The surface covered by this binder was a largely helical patch on L-2-amino-thiazoline-4-carboxylic acid hydrolase from Desulfovibrionaceae. It ran along the helix at the start of the target chain and onto a neighbouring helix, with hydrophobic side chains in the middle and charged ones around the edges.

The target sequence was: MTLLERRQVEAGIFLAMYTTLLREMEPLKALDTVARAVAELAEQAGRDFAAQAPDGPNFAHFCSVFELWRGSGSLDIADLNVEGNRVSFSVTRCAYVEAYRHMDLPDELAVLLSCARDEPFAKGYSPNIVMERPETIAEGAPSCPFSFIWRP

The starting design, a 92-residue minibinder, was: SSSDEFFDAFYDQFERFIDIYREAYERDDEELREVQREVREEKLRKGEFSDDEKLRIMELKVEVLLKQGYISDPFYDLIELFLDFLRERLER

Predicted complex (target, then binder):
């Protein structure tokens, strides 16, 4: 099973949670509840990935995750540049967002499940990592320009 | 029980997702298919499931999803916490 396929199953269950939460609370609170769960899962995934580093968490090992994220073409990545303690790249196509929208997820949930995982993942990996991503495809931009910086 | 609209809504959405996922993604998981068949046959014999039975059905299907690799261990733990929350609501 691919990472994309697993994310689709998870998204279906998050949709069930979100839909039922909307019956008892304000929409922003329901979305925030799911967002916190997504962030906690992503942060744990970051800690788990850091634990796999043979010599402990380090920037080169952190950057190896981008190949896992793009798997068999789930992300089209352009302009990948690694320079010392910095990496930058642009995501020009995101199959995760495409899949969630084909599942008819509410747009706010599709954005959350695709984009909100990245910064918590980096945080879970190490407090030394700062992520910047000023815009996303899910929010209407032509690409997702990522920057990660390791600050000792 | 049947008076808890939140529980009933989640159960209905969960079951609908499982049916849609299997059909839409052409995943013919034999174990999940068998669980769904057994649940259908038992519903025909009994009529309606109690809230406890609905919880056990969801737990069984989530365990099949984990075993077959459709969900991760951390996600399974999240679902189990949510199902525990649902159980506590029903016990009030």
């Amino acid at each position: 099973m691919t990472l994309l396929e697993r994310r689709q199953v998870e998204a279906g269950i998050f949709l069930a949670m979100y839909t039922t939460l909307l019956r008892e609370m304000e929409p922003l609170k329901a979305l925030d509840t799911v967002a916190r769960a997504v962030a906690e899962l992503a942060e744990q995934a970051g800690r788990d990935f850091a634990a796999q580093a043979p010599d402990g968490p380090n920037f080169a090992h952190f950057c190896s995750v981008f190949e896992l994220w793009r798997g068999s073409g789930s992300l089209d990545i352009a302009d990948l540049n690694v320079e010392g303690n910095r990496v930058s790249f642009s995501v020009t196509r995101c199959a995760y967002v495409e899949a969630y929208r084909h599942m008819d997820l509410p747009d706010e949930l599709a954005v959350l499940l695709s984009c909100a995982r990245d910064e918590p993942f980096a945080k879970g990996y190490s407090p030394n990592i700062v992520m910047e991503r000023p815009e996303t495809i899910a929010e209407g931009a032509p690409s997702c320009p990522f920057s990660f910086i390791w600050r000792p | 029980s049947s008076s808890d609209e939140f529980f009933d809504a989640f159960y209905d959405q969960f079951e609908r997702f499982i049916d849609i996922y299997r059909e839409a993604y052409e995943r013919d998981d034999e174990e999940l298919r068998e669980v769904q068949r057994e649940v259908r046959e038992e519903k025909l014999r009994k009529g309606e499931f109690s809230d406890d039975e609905k919880l056990r059905i969801m737990e069984l299907k989530v365990e099949v999803l984990l075993k077959q690799g459709y969900i991760s261990d951390p996600f399974y733990d999240l679902i189990e916490l949510f199902l525990d929350f649902l159980r506590e609501r029903l016990e009030r």

All structures and effects on binding described here came from a prediction model, and none was measured at the bench.

The binder's first helix laid Phe6, Phe10 and Phe17 along the target, from Glu24 back to Val9. Its fourth helix set Phe75, Leu78, Ile79 and Phe82 against a patch including the target's Ile13, Phe14, Met17 and Leu41. Each candidate was made from the best design so far, called the reference, and compared with it.

With methionine in place of the binder's Gln13, the first candidate was predicted to bind more weakly. Glutamine, on the first helix, had rested against the target's Ala16. Methionine is of similar length but lacks the polar amide, and the model found no reliable arrangement for the complex, so the contacts could not explain the loss. Gln13 stayed.

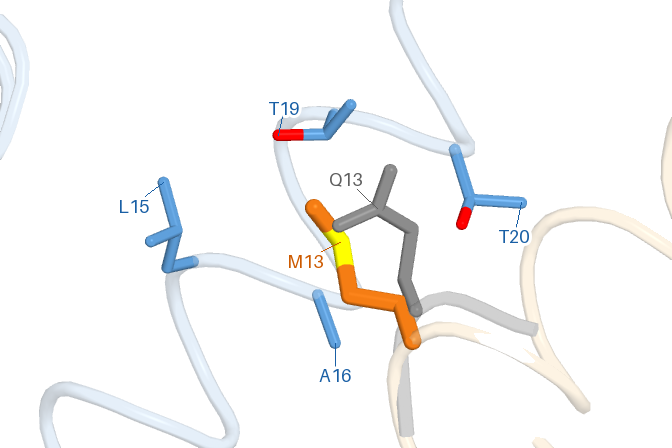
Methionine in place of Gln13 is shown near the target's Ala16, Thr19 and Thr20, with the old side chain gray, the new one orange and target residues blue. In every panel, a dashed line is a polar contact in that particular model; the description keeps to bonds found in a majority of the models.

Phenylalanine in place of Tyr70 left predicted affinity about the same. This binder loop residue had touched the target's Met1 and Val9, and without its hydroxyl it touched only Met1. Neither the hydroxyl nor the Val9 contact seemed to contribute much, and the reference was unchanged.

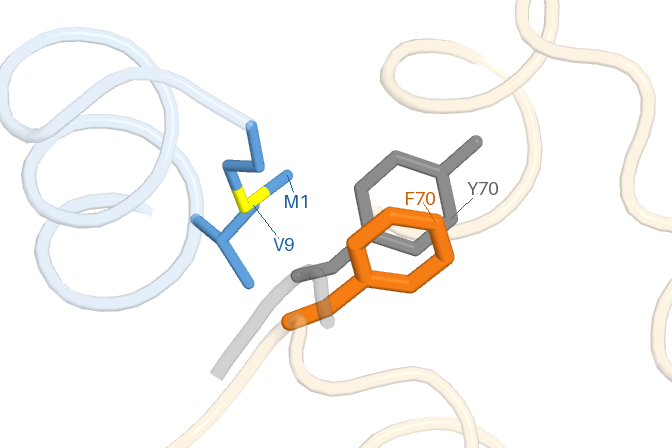
Phenylalanine in place of Tyr70 is shown with the target's Met1 and Val9.

Arginine in place of Leu81 came out ahead in the prediction. The leucine, on the binder's fourth helix, had made no consistent contact with the target. Arginine's long, positively charged side chain reached the target's Glu40 and formed a salt bridge, a plausible source of the gain. This candidate became the reference.

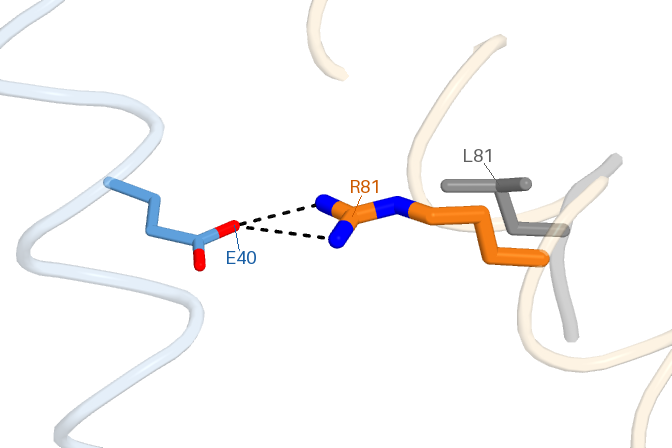
Arginine in place of Leu81 is shown with the target's Glu40.

Predicted affinity increased with alanine in place of Asp8, on the binder's first helix. Neither residue had a lasting contact with the target, and binder Tyr25 lost its hydrogen bond to target Gln8, so the contacts did not account for the improvement. Alanine favors helices more than aspartate does and may have steadied this one. The swap was carried forward.

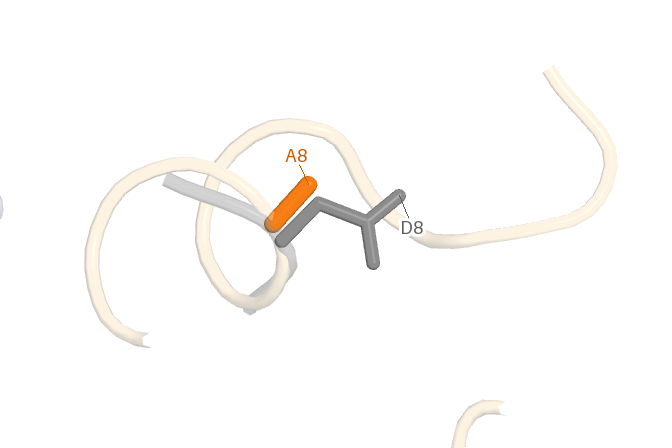
Alanine in place of Asp8 is shown with no target residue near enough to draw.

A candidate with valine in place of Phe10 was far less likely to bind, by the model. The ring had extended from the binder's first helix across the target's Ala16, Met17 and Thr20, whereas valine reached only Thr20. Nearby contacts shifted too: binder Glu5 lost its salt bridge to target Arg23, and binder Phe6 left target Leu21. The large ring probably helped seat the whole helix, and it was retained.

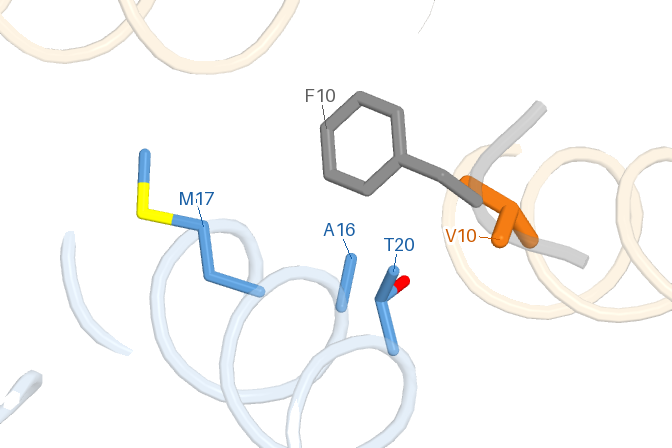
Valine in place of Phe10 is shown with the target's Ala16, Met17 and Thr20.

Valine in place of Leu78 was predicted to bind much more weakly. From the binder's fourth helix, leucine had nestled against the target's Phe14, Ala37 and Leu41. The shorter valine kept Leu41 and picked up Met17 but lost Phe14 and Ala37. New target contacts from binder Ile79 and Phe82 did not compensate, which suggested that filling this particular hollow mattered. The swap was dropped.

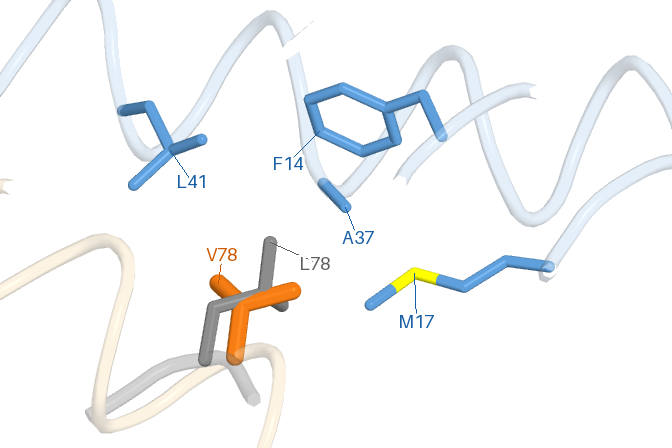
Valine in place of Leu78 is shown with the target's Phe14, Met17, Ala37 and Leu41.

Glutamine in place of Leu78 came out far behind in the prediction. It still met the target's Ala37 and Leu41 and added a hydrogen bond to Glu40, but it lost target Phe14. An amide gives up favorable interactions with water when buried among hydrophobic groups, and the new bond apparently did not repay that cost. Leucine remained.

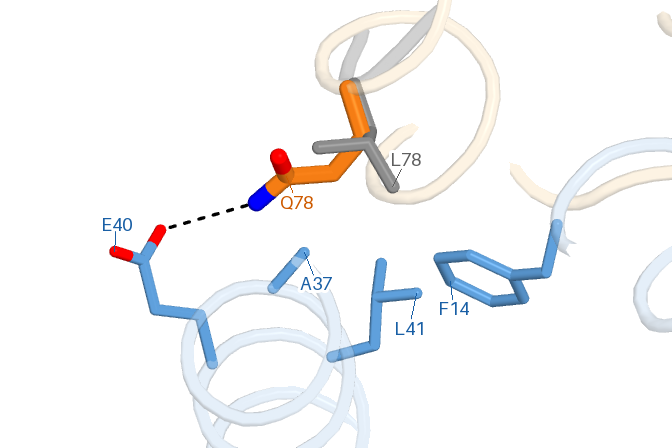
Glutamine in place of Leu78 is shown with the target's Phe14, Ala37, Glu40 and Leu41.

With isoleucine in place of Leu78, predicted affinity decreased, though less steeply. Isoleucine matches leucine in size but branches closer to the backbone, and it held the target's Ala37 and Leu41 while missing Phe14. As with valine and glutamine, binder Phe6 also lost target Leu21. Hydrophobic character alone seemed insufficient without the right shape, and the reference stood.

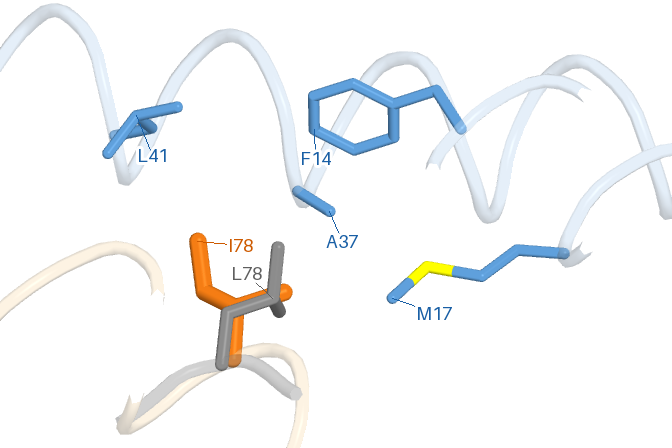
Isoleucine in place of Leu78 is shown with the target's Phe14, Met17, Ala37 and Leu41.

Glutamate in place of Gln13 was predicted to bind more tightly. Both side chains lay against the target's Ala16 and Thr19, and the new charge formed no salt bridge. The visible gains were in a distant binder loop, where Ile71 settled against target Glu10 and Ser72 hydrogen-bonded to it, including through the backbone. How the swap produced this was unclear, although together with the methionine result it suggested that position 13 suited a polar residue. Glu13 joined the reference.

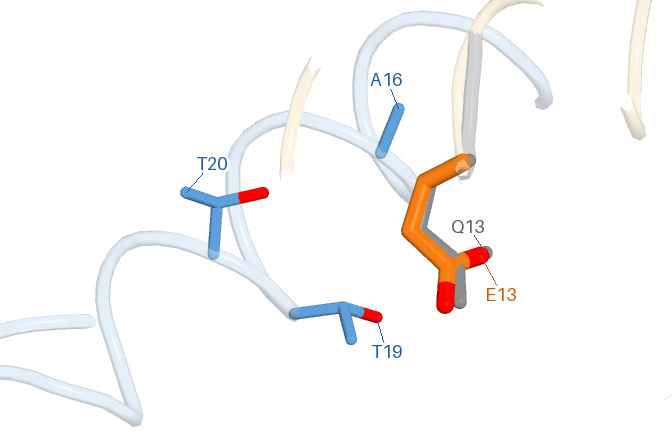
Glutamate in place of Gln13 is shown with the target's Ala16, Thr19 and Thr20.

Leucine in place of Arg81, a return to the starting residue, came out level in the prediction. The salt bridge to the target's Glu40 disappeared and nothing replaced it. Arginine's earlier advantage therefore seemed to depend on the rest of the design, which by now included Ala8 and Glu13. The reference kept Arg81.

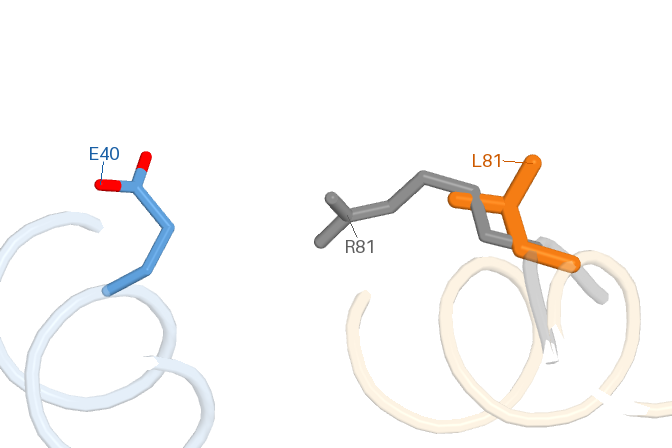
Leucine in place of Arg81 is shown with the target's Glu40.

Predicted affinity decreased sharply with lysine in place of the binder's Phe14. This first-helix ring had only grazed the target's Ala16, and lysine found no regular partner. Elsewhere, binder Phe6, Phe17 and Ile71 lost their contacts with target Leu21, Ile13 and Glu10, respectively. The ring may have braced the binder's hydrophobic face, a job poorly suited to a flexible, charged side chain. The swap was discarded.

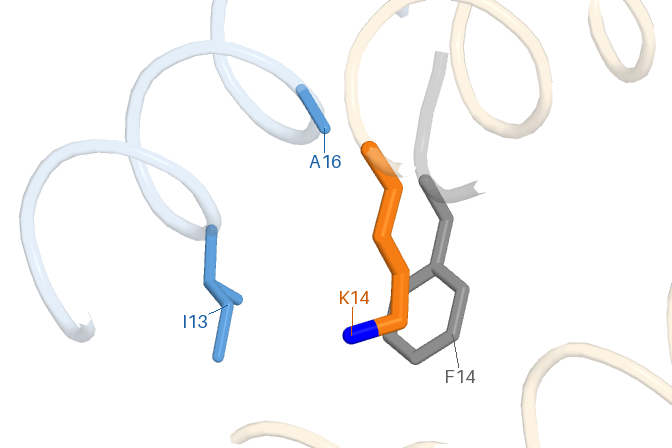
Lysine in place of the binder's Phe14 is shown with the target's Ile13 and Ala16.

One candidate combined leucine in place of Ile71, serine in place of Pro74 and phenylalanine in place of Leu78, and it was about as likely to bind as the reference, by the model. Phe78 kept the target's Phe14, Ala37 and Leu41 and added Met17. However, position 71 left target Glu10, binder Ser72 lost its hydrogen bonds there, and Ser74 only brushed target Gln44, where proline had packed. Gains and losses may have cancelled, but the swaps could not be judged separately. None was kept.

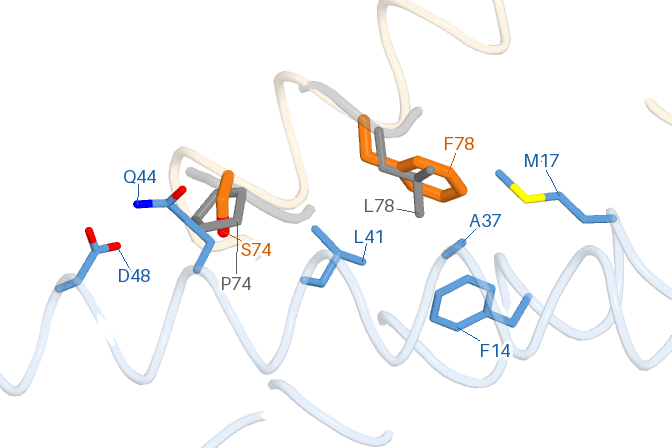
Phenylalanine in place of Leu78 and serine in place of Pro74 are shown with the target's Phe14, Met17, Ala37, Leu41, Gln44 and Asp48.

Lysine in place of Tyr25 made no real difference to predicted affinity. The tyrosine, at the end of the binder's first helix, had only skimmed the target's Glu5 and Gln8, while lysine formed a salt bridge with Glu5. Charge pairs at an exposed edge compete with water, which may explain the lack of benefit. Tyr25 stayed.

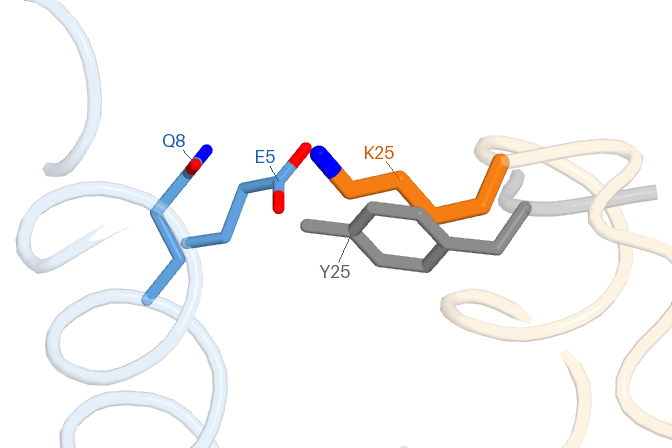
Lysine in place of Tyr25 is shown with the target's Glu5 and Gln8.

With tyrosine in place of Phe6, the binder was predicted to bind far more weakly. Phenylalanine had fitted against the target's Thr20, Leu21 and Glu24. Tyrosine lost Leu21, and binder Ile71 and Ser72 also let go of target Glu10. The added hydroxyl probably found neither room nor a partner beside the leucine, nudging the binder out of position. Phe6 was retained.

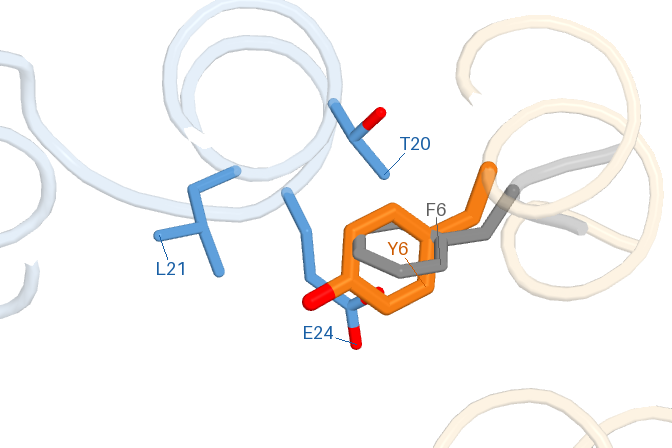
Tyrosine in place of Phe6 is shown with the target's Thr20, Leu21 and Glu24.

Threonine in place of Ala9, glycine in place of Pro74 and tyrosine in place of Phe85 together came out ahead in the prediction. On the binder's first helix, alanine had simply touched the target's Arg23. Threonine kept that contact, added a hydrogen bond to it and reached target Thr20, which also gained a backbone hydrogen bond with binder Phe10. Gly74 gave up proline's packing on target Gln44, and position 85 had no persistent contact before or after. Thr9 offered the most visible explanation, but no candidate tested it alone. All three swaps entered the reference.

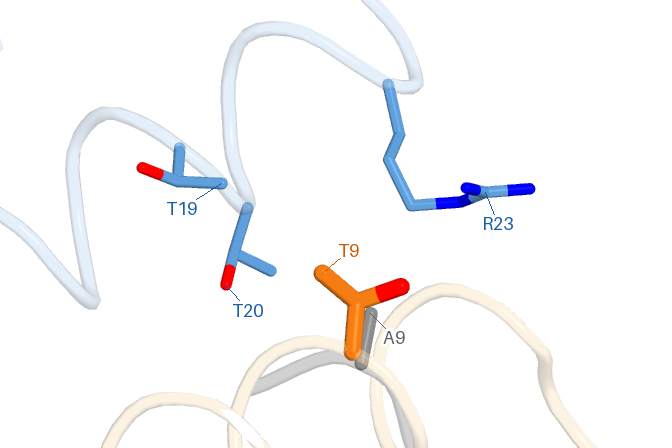
Threonine in place of Ala9 is shown with the target's Thr19, Thr20 and Arg23.

Tyrosine in place of Phe75 was less likely to bind, by the model. This fourth-helix ring had lain against the target's Glu10, Ile13 and Phe14. Tyrosine kept them, added Leu41 and hydrogen-bonded to the target backbone at Glu10 and Phe14. Yet binder Phe14 lost target Ile13, Ile71 lost target Glu10, and Gly69 lost its backbone hydrogen bond to target Arg6. Accommodating the hydroxyl seemed to cost more than its bonds returned, so Phe75 remained.

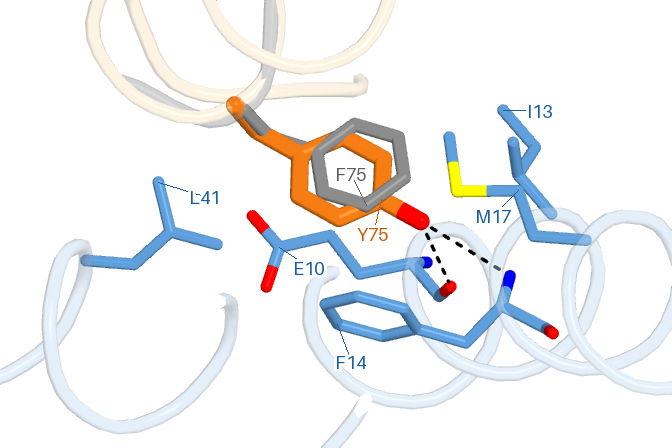
Tyrosine in place of Phe75 is shown with the target's Glu10, Ile13, Phe14, Met17 and Leu41.

Arginine in place of Ser2, histidine in place of Tyr25 and alanine in place of Val62 together left predicted affinity essentially unchanged. Binder positions 2, in a loop, and 62, on the third helix, had no sustained target contact in either form. Histidine made only a glancing contact with target Gln8, where tyrosine had packed, and binder Ile79 lost target Met17. The result fitted a tolerant interface edge, and the swaps were not adopted.

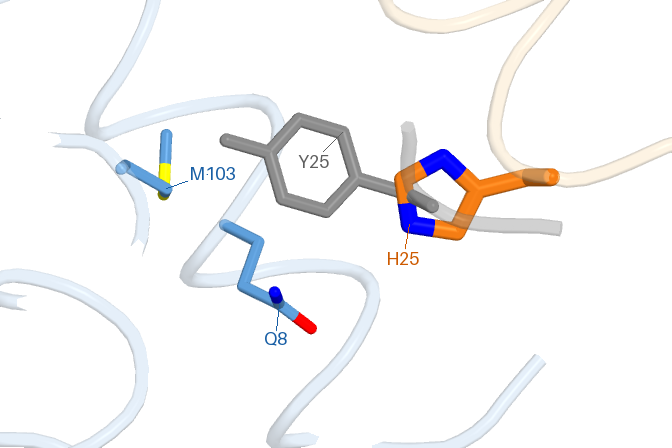
Histidine in place of Tyr25 is shown with the target's Gln8 and Met103.

The best design overall carried Ala8, Thr9, Glu13, Gly74, Arg81 and Tyr85. It came out far ahead of the starting design in the prediction, with a confidently modelled interface.

Its sequence was: SSSDEFFATFYDEFERFIDIYREAYERDDEELREVQREVREEKLRKGEFSDDEKLRIMELKVEVLLKQGYISDGFYDLIERFLDYLRERLER

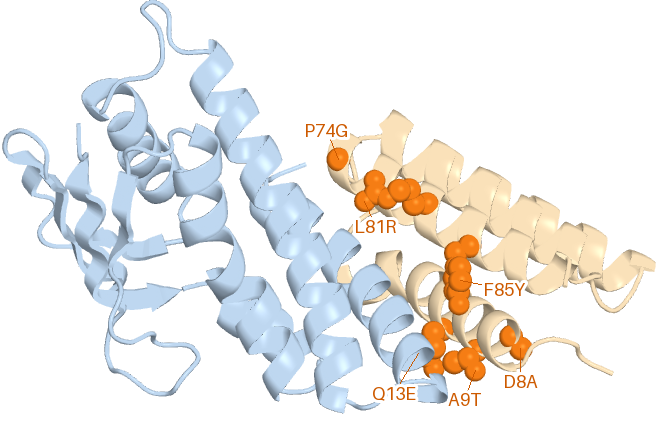
The whole final complex is shown with the target pale blue, the binder pale orange and the side chains that differ from the start as orange spheres.

Against this target, the predictions favored a closely fitted hydrophobic centre. They preferred phenylalanine at binder position 6 against the target's Leu21, at 10 across Ala16, Met17 and Thr20, at 14 beside Ile13, and at 75 against Glu10, Ile13 and Phe14. Position 78 called for a nonpolar side chain reaching the target's Phe14 as well as Ala37 and Leu41. Leucine did this, and so did phenylalanine, though only tested alongside other swaps.

Around that centre, the predictions favored alanine at binder position 8, glutamate at 13 and, as part of a group, threonine at 9 facing the target's Arg23. Arginine at 81 opposite target Glu40 helped at first but later appeared dispensable, and positions 25 and 70 tolerated the changes tried. The swaps to avoid, by the model, were methionine at 13, a small residue at 10, lysine at 14, valine, isoleucine or glutamine at 78, and a hydroxyl on the rings at 6 or 75, even where a swap brought a new hydrogen bond.